Designing a minibinder for a DksA/TraR zinc finger protein

The target is a DksA/TraR C4-type zinc finger domain-containing protein from Chloroflexota, or possibly one domain of it.

Target sequence: MCDPVKKKLQDELQSALKELEQLDSRLQQKADYGPGKGDPAIYEWELTLALRQQAQAKVETTRQALQRLEEGRYGICERCSEAINPERLEALPLTTLCIKCARSQRR

The site is mostly helical. It offers nonpolar side chains such as Ala91, Leu92 and Ile99, positive ones such as Lys58, Arg88, Arg103 and Arg106, and the polar Gln54. We begin with a helical binder of 91 residues.

Starting design: NKERRMRRKIRIIFELKKELENLPLNSDAKDQIVEFMMLVAYDDEEIDEEEINRFIEREAERLVSSNAKLHPEMLESLISLRKRIVHKLRQ

Every structure and binding effect here is inferred by computation, not measured.

Would you keep or drop a first variant carrying I10N, F14Y, L39D and Y42W? Prediction: drop it; binding suffers badly. The binder's Ile10 and Phe14 originally rest on target Glu87 and Glu90, Leu39 on Ala102, Arg103 and Arg106, and Tyr42 on Ile99. The variant finds no reliable placement. Losing nonpolar packing is a plausible cause, but we cannot blame any one substitution.

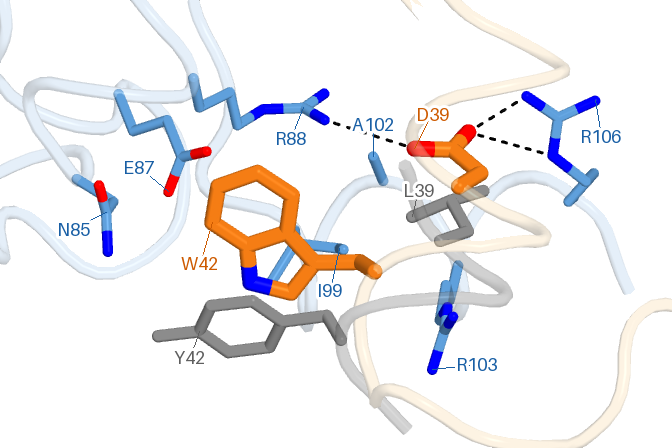
L39D and Y42W near target Ile99, Ala102, Arg103 and Arg106, with old side chains gray, new ones orange and target residues blue. The close-ups each come from a single predicted structure, whose polar contacts are dashed; the text goes by what most predictions agree on, which may be fewer bonds.

What is your best estimate: does Q32N strengthen, weaken or preserve binding? Prediction: it roughly preserves it. Neither the binder's Gln32 nor the shorter asparagine holds a steady target contact, so we keep the starting design.

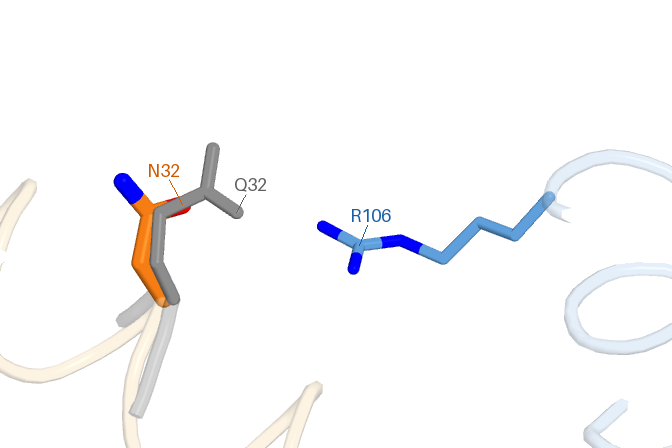
Q32N beside target Arg106.

Is V34N an improvement on the best design so far? Prediction: no, a large step backward. The binder's Val34 lies against target Leu92, and with asparagine the complex has no dependable arrangement. A polar amide probably makes a poor partner for that leucine.

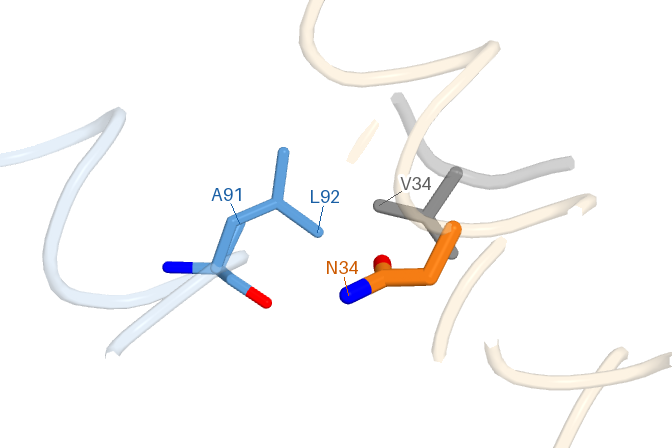
V34N, overlaid on the earlier design's pose, near target Ala91 and Leu92.

Are S27D, Q32L, E35S and F55E together an improvement or a regression? Prediction: a severe regression. Binder Ser27 starts out hydrogen bonded to target Lys58, while Glu35 pairs with Arg88 and leans on Leu92. Gln32 has no steady partner, and Phe55 only grazes Arg106. The variant's position becomes uncertain, and the individual effects cannot be separated.

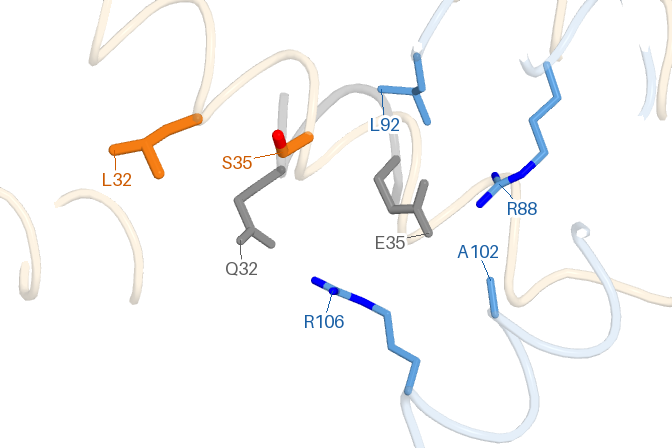
E35S and Q32L, overlaid on the earlier design's pose, near target Arg88, Leu92 and Arg106.

Do D31Y, Y42K, R62E and A68L improve complementarity with the target? Prediction: no, binding worsens sharply. The set removes binder Asp31's salt bridge to target Lys58 and Tyr42's ring from Ile99, whereas Arg62 and Ala68 merely brush Gln54 and Leu47. No convincing complex emerges, perhaps because of those firmer contacts.

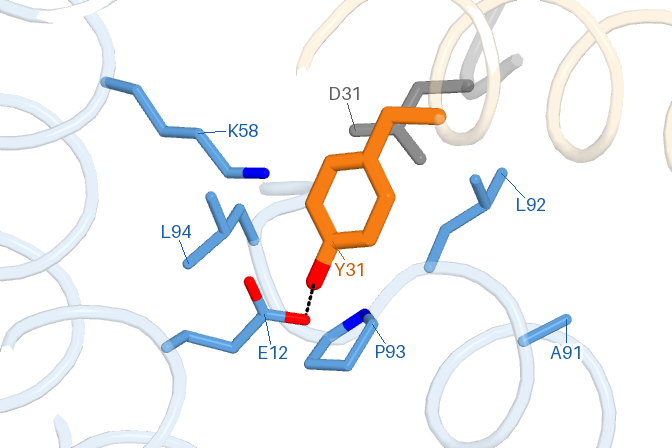
D31Y near target Lys58, Ala91 and Leu92.

Would you keep A68F or drop it? Prediction: either way; binding hardly shifts. Binder Ala68 just reaches target Leu47, while phenylalanine settles against Tyr43. The added contact brings no clear benefit, so alanine stays.

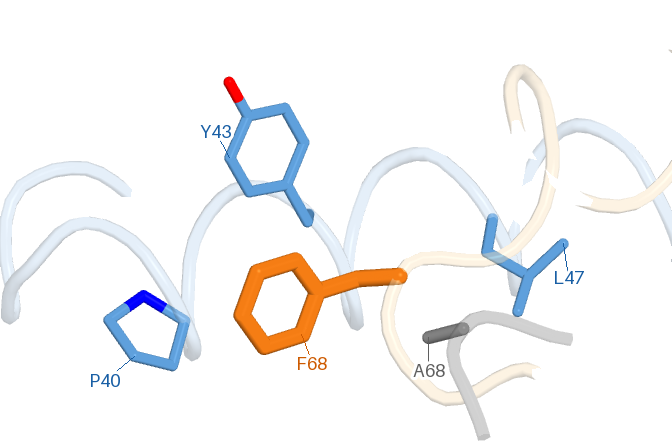
A68F near target Tyr43 and Leu47.

Would you expect E35Q to strengthen, weaken or preserve binding? Prediction: it weakens it. Binder Glu35 forms a salt bridge with target Arg88 and packs against Leu92; with glutamine, the binder has no well-defined placement. Because the shape is nearly unchanged, the missing negative charge is the likely cause.

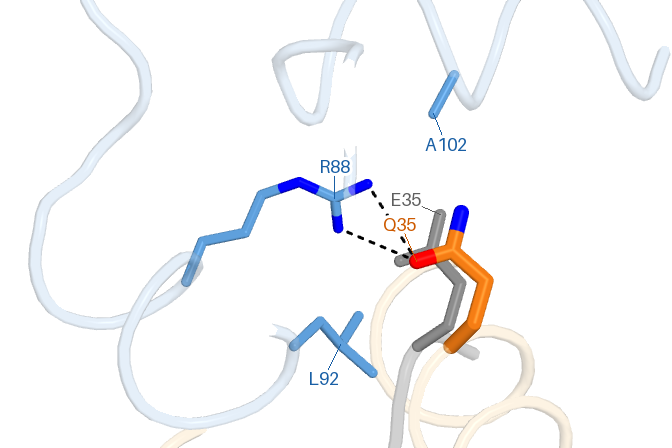
E35Q near target Arg88 and Leu92.

Does D28E improve on the best design so far? Prediction: no, they are roughly equal. Either acid at binder position 28 only skims target Gln54. Binder Asn26 gains packing on Leu51, but we leave the design unchanged.

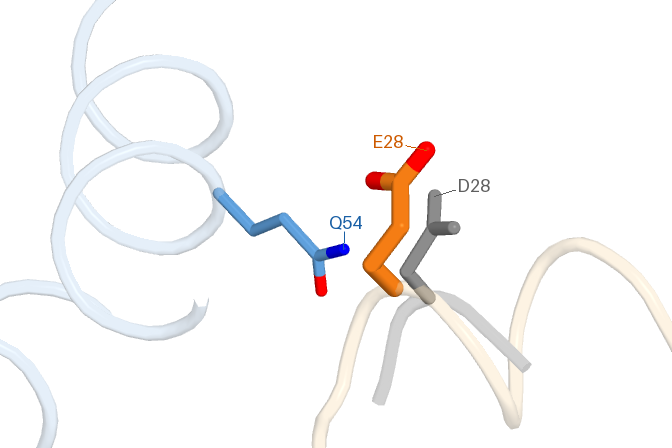
D28E beside target Gln54.

In terms of binding, is I10L an improvement or a regression? Prediction: neither; it performs on par. Both binder side chains lie against target Glu87, so the branching seems unimportant. Isoleucine remains.

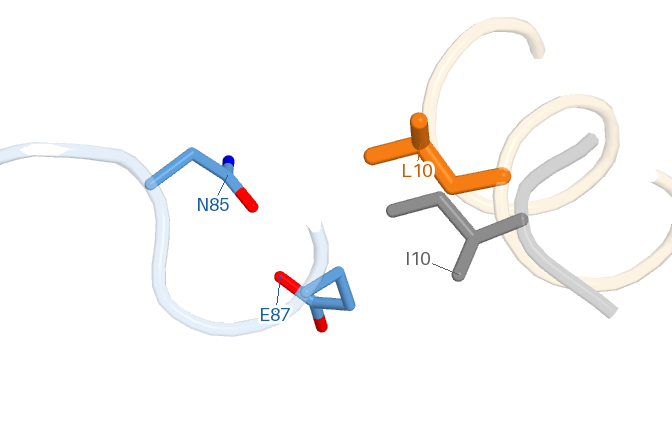
I10L near target Asn85 and Glu87.

Does D28Y improve the fit at the interface? Prediction: yes, binding improves greatly. Where binder Asp28 scarcely meets target Gln54, tyrosine packs against it. The binder shifts: Val34 gains Ala91, Ile47 reaches Arg107, and Tyr42 gains a backbone hydrogen bond with Arg103. Since glutamate made little difference here, the ring's broad surface probably matters more than length alone. This becomes the best design so far.

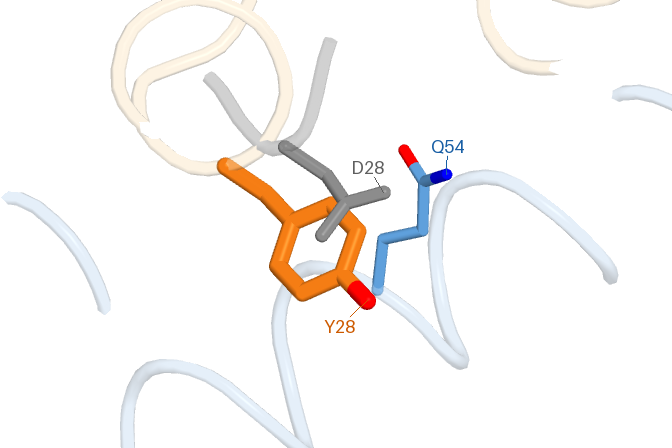
D28Y beside target Gln54.

Would you keep or drop R82F? Prediction: keep it; binding improves. Neither side chain at binder position 82 steadily touches the target, so the effect appears indirect. Binder Gln32 gains a hydrogen bond to target Arg106, Asp43 a salt bridge to Arg103, and Ser66 a backbone hydrogen bond with Gln54. Packing is lost between Tyr42 and Lys100, Ile47 and Arg107, and Phe55 and Arg103. We carry R82F forward with D28Y.

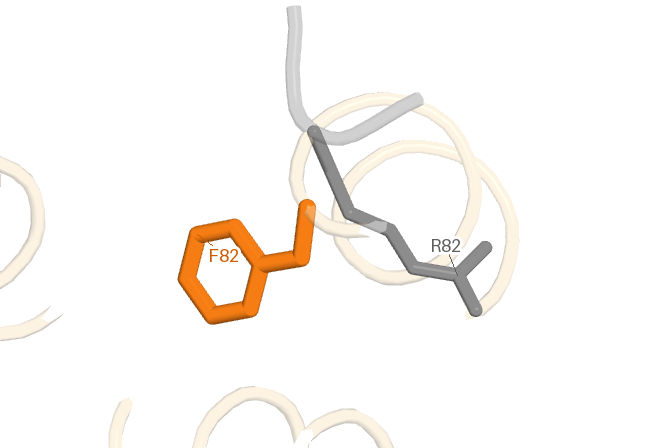
R82F, with no target residue near enough to draw.

By your estimate, does Y42D strengthen, weaken or preserve binding? Prediction: it weakens it. Like binder Tyr42, aspartate contacts target Ile99, and it adds a salt bridge to Arg103. However, Arg106 loses its hydrogen bond with binder Gln32 and its salt bridge with Glu59. A new charge pair may not repay those losses and the missing ring, so tyrosine stays.

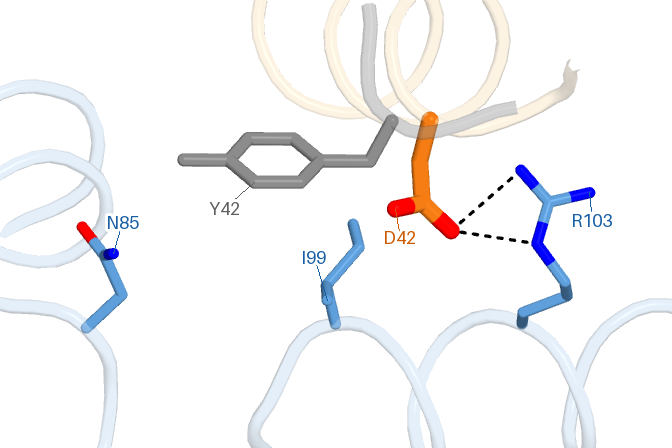
Y42D near target Ile99 and Arg103.

Is A68D an improvement on the best design so far? Prediction: no, a step backward. Binder Ala68 now lightly touches target Leu47 and Ala50. Aspartate holds no steady contact, and neighboring Lys69 loses its packing on Leu51. Phenylalanine was tolerated earlier, so a charge probably suits this nonpolar patch poorly. We retain alanine.

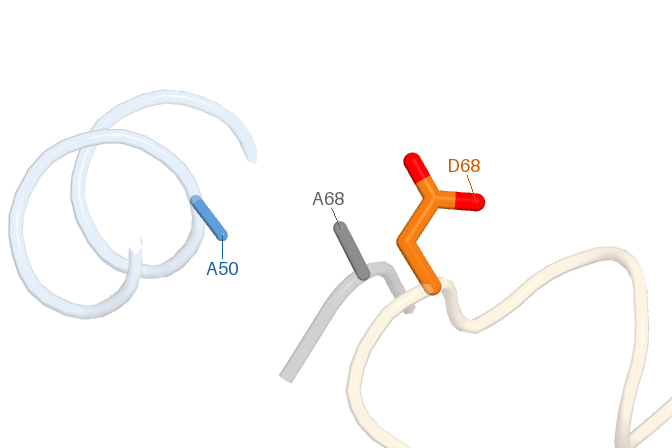
A68D beside target Ala50.

Is M38W an improvement or a regression? Prediction: neither; it comes out about level. Binder Met38 rests on target Arg88, and tryptophan extends that packing to Glu87 and Ile99. Packing grows elsewhere too, but binder Lys17 and Asn67 lose hydrogen bonds to the Ala91 backbone and Gln54. The changes may cancel, and we do not adopt this variant.

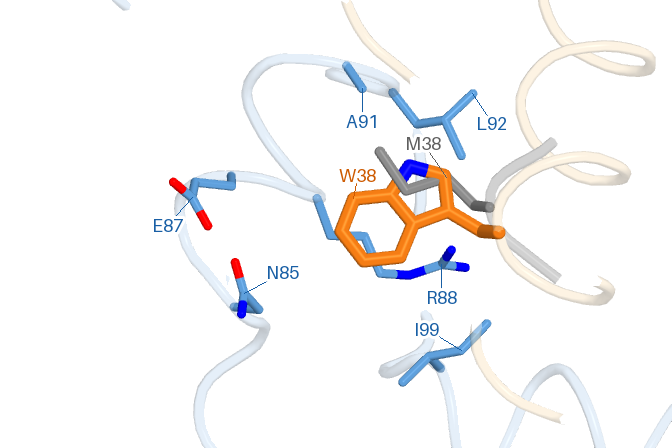
M38W near target Glu87, Arg88 and Ile99.

Do D31A, D43N, R62G and S66A improve complementarity? Prediction: no, binding worsens. Binder position 31 loses its salt bridge to target Lys58, position 43 trades its salt bridge with Arg103 for a hydrogen bond, and position 66 loses its backbone hydrogen bond with Gln54. Glycine at 62 removes a like charge near Arg106, but also the packing there. The lost polar contacts may together outweigh that relief, and we set the variant aside.

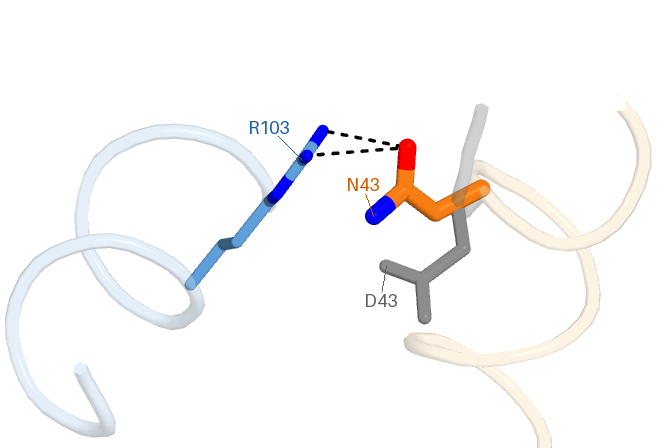
D43N beside target Arg103.

Would you keep or drop S27A, V34F, M38Q and A68E as a set? Prediction: drop it; binding suffers greatly. Beforehand, binder Ser27 hydrogen bonds to target Glu19 and Lys58, Val34 sits on Ala91 and Leu92, Met38 covers Arg88, and Ala68 brushes Leu47 and Ala50. Afterward, no trustworthy arrangement remains. Crowding at 34 or charge at 68 could contribute, but neither is isolated.

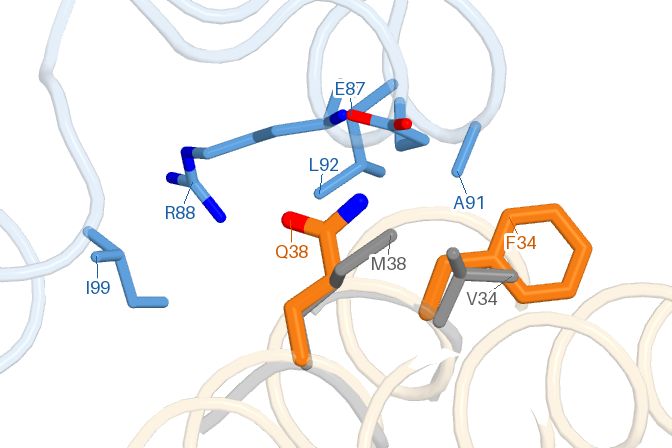
M38Q and V34F, overlaid on the earlier design's pose, near target Arg88, Ala91 and Leu92.

Would you expect M6K, M38W, I47E and K83F to strengthen, weaken or preserve binding? Prediction: they strengthen it. Binder Trp38 spreads from target Arg88 onto Glu87 and Ala91. Position 47, lately without a steady partner, now forms a salt bridge with Arg103, as Asp43 loses its own. Lys6 barely reaches Asn85, and position 83 still has no steady contact. Tyr28 gains packing on Ala57, while Lys17 and Gln32 lose hydrogen bonds. M38W alone was neutral, so the credit belongs to the combination, which becomes the best design so far.

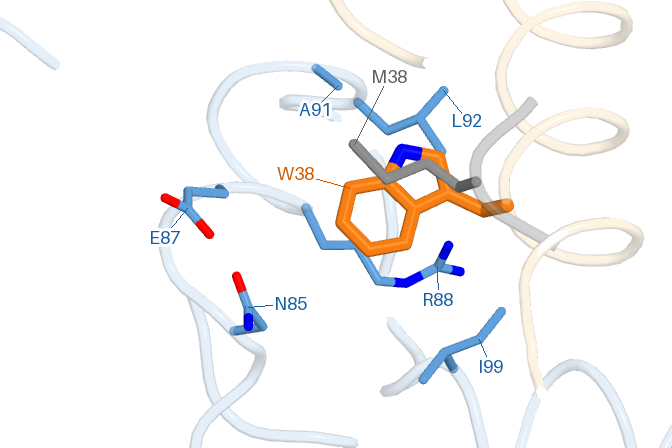
M38W near target Glu87, Arg88 and Ala91.

Does V34M improve on the best design so far? Prediction: no, the two are about equal. Methionine covers target Ala91 and Leu92 just as binder Val34 does. Near target Arg103, binder Leu39 gains a backbone hydrogen bond, while Arg90 brings a like charge close. Valine stays.

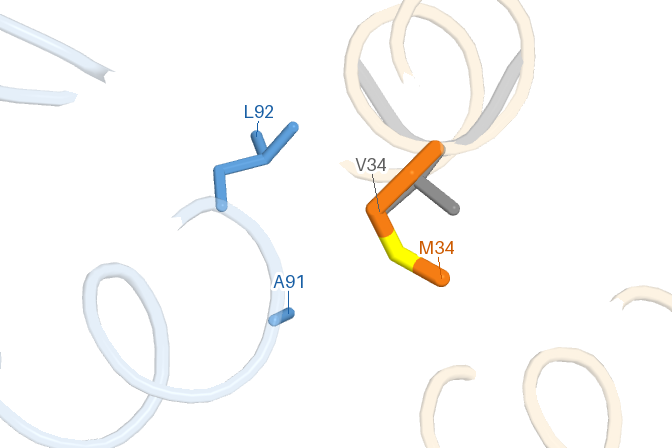
V34M near target Ala91 and Leu92.

The overall best design therefore carries M6K, D28Y, M38W, I47E, R82F and K83F. It is predicted to bind far better than the start, with a confidently modelled interface.

Final design: NKERRKRRKIRIIFELKKELENLPLNSYAKDQIVEFMWLVAYDDEEEDEEEINRFIEREAERLVSSNAKLHPEMLESLISLFFRIVHKLRQ

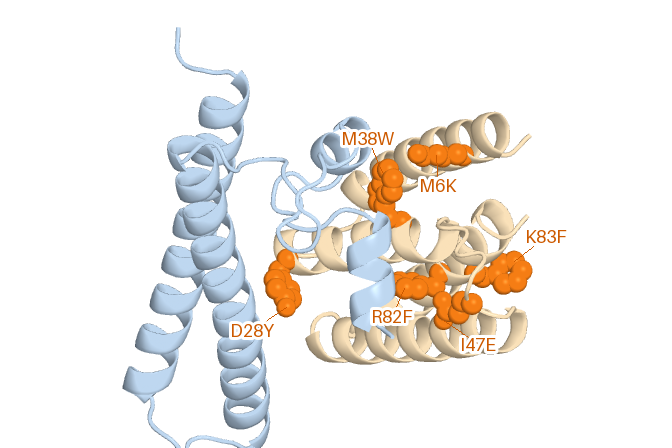
The whole final complex, with the target pale blue, the binder pale orange and side chains that differ from the start as orange spheres.

What does this target want from a binder? The predictions favor tyrosine at binder position 28, against target Gln54 and Ala57, and a nonpolar valine or methionine at 34, against Ala91 and Leu92. They favor glutamate at 35, facing Arg88 and Arg106, and tyrosine at 42, over Ile99. Phenylalanine at 82 helps for reasons the contacts leave unclear.

Other features of the final model have less direct support. Binder Ile10, Phe14 and Trp38 cover the target around Glu87 to Ala91, and Leu39 and Phe55 lie along Arg103 and Arg106. The binder's acids Asp31, Glu47 and Glu59 meet Lys58, Arg103 and Arg106, respectively.

The predictions argue against asparagine at 34, removing the charge at 35, and aspartate at 42 or 68. Overall, they favor close packing with acids placed to meet the target's positive charges, though an extra contact alone is no guarantee of a gain.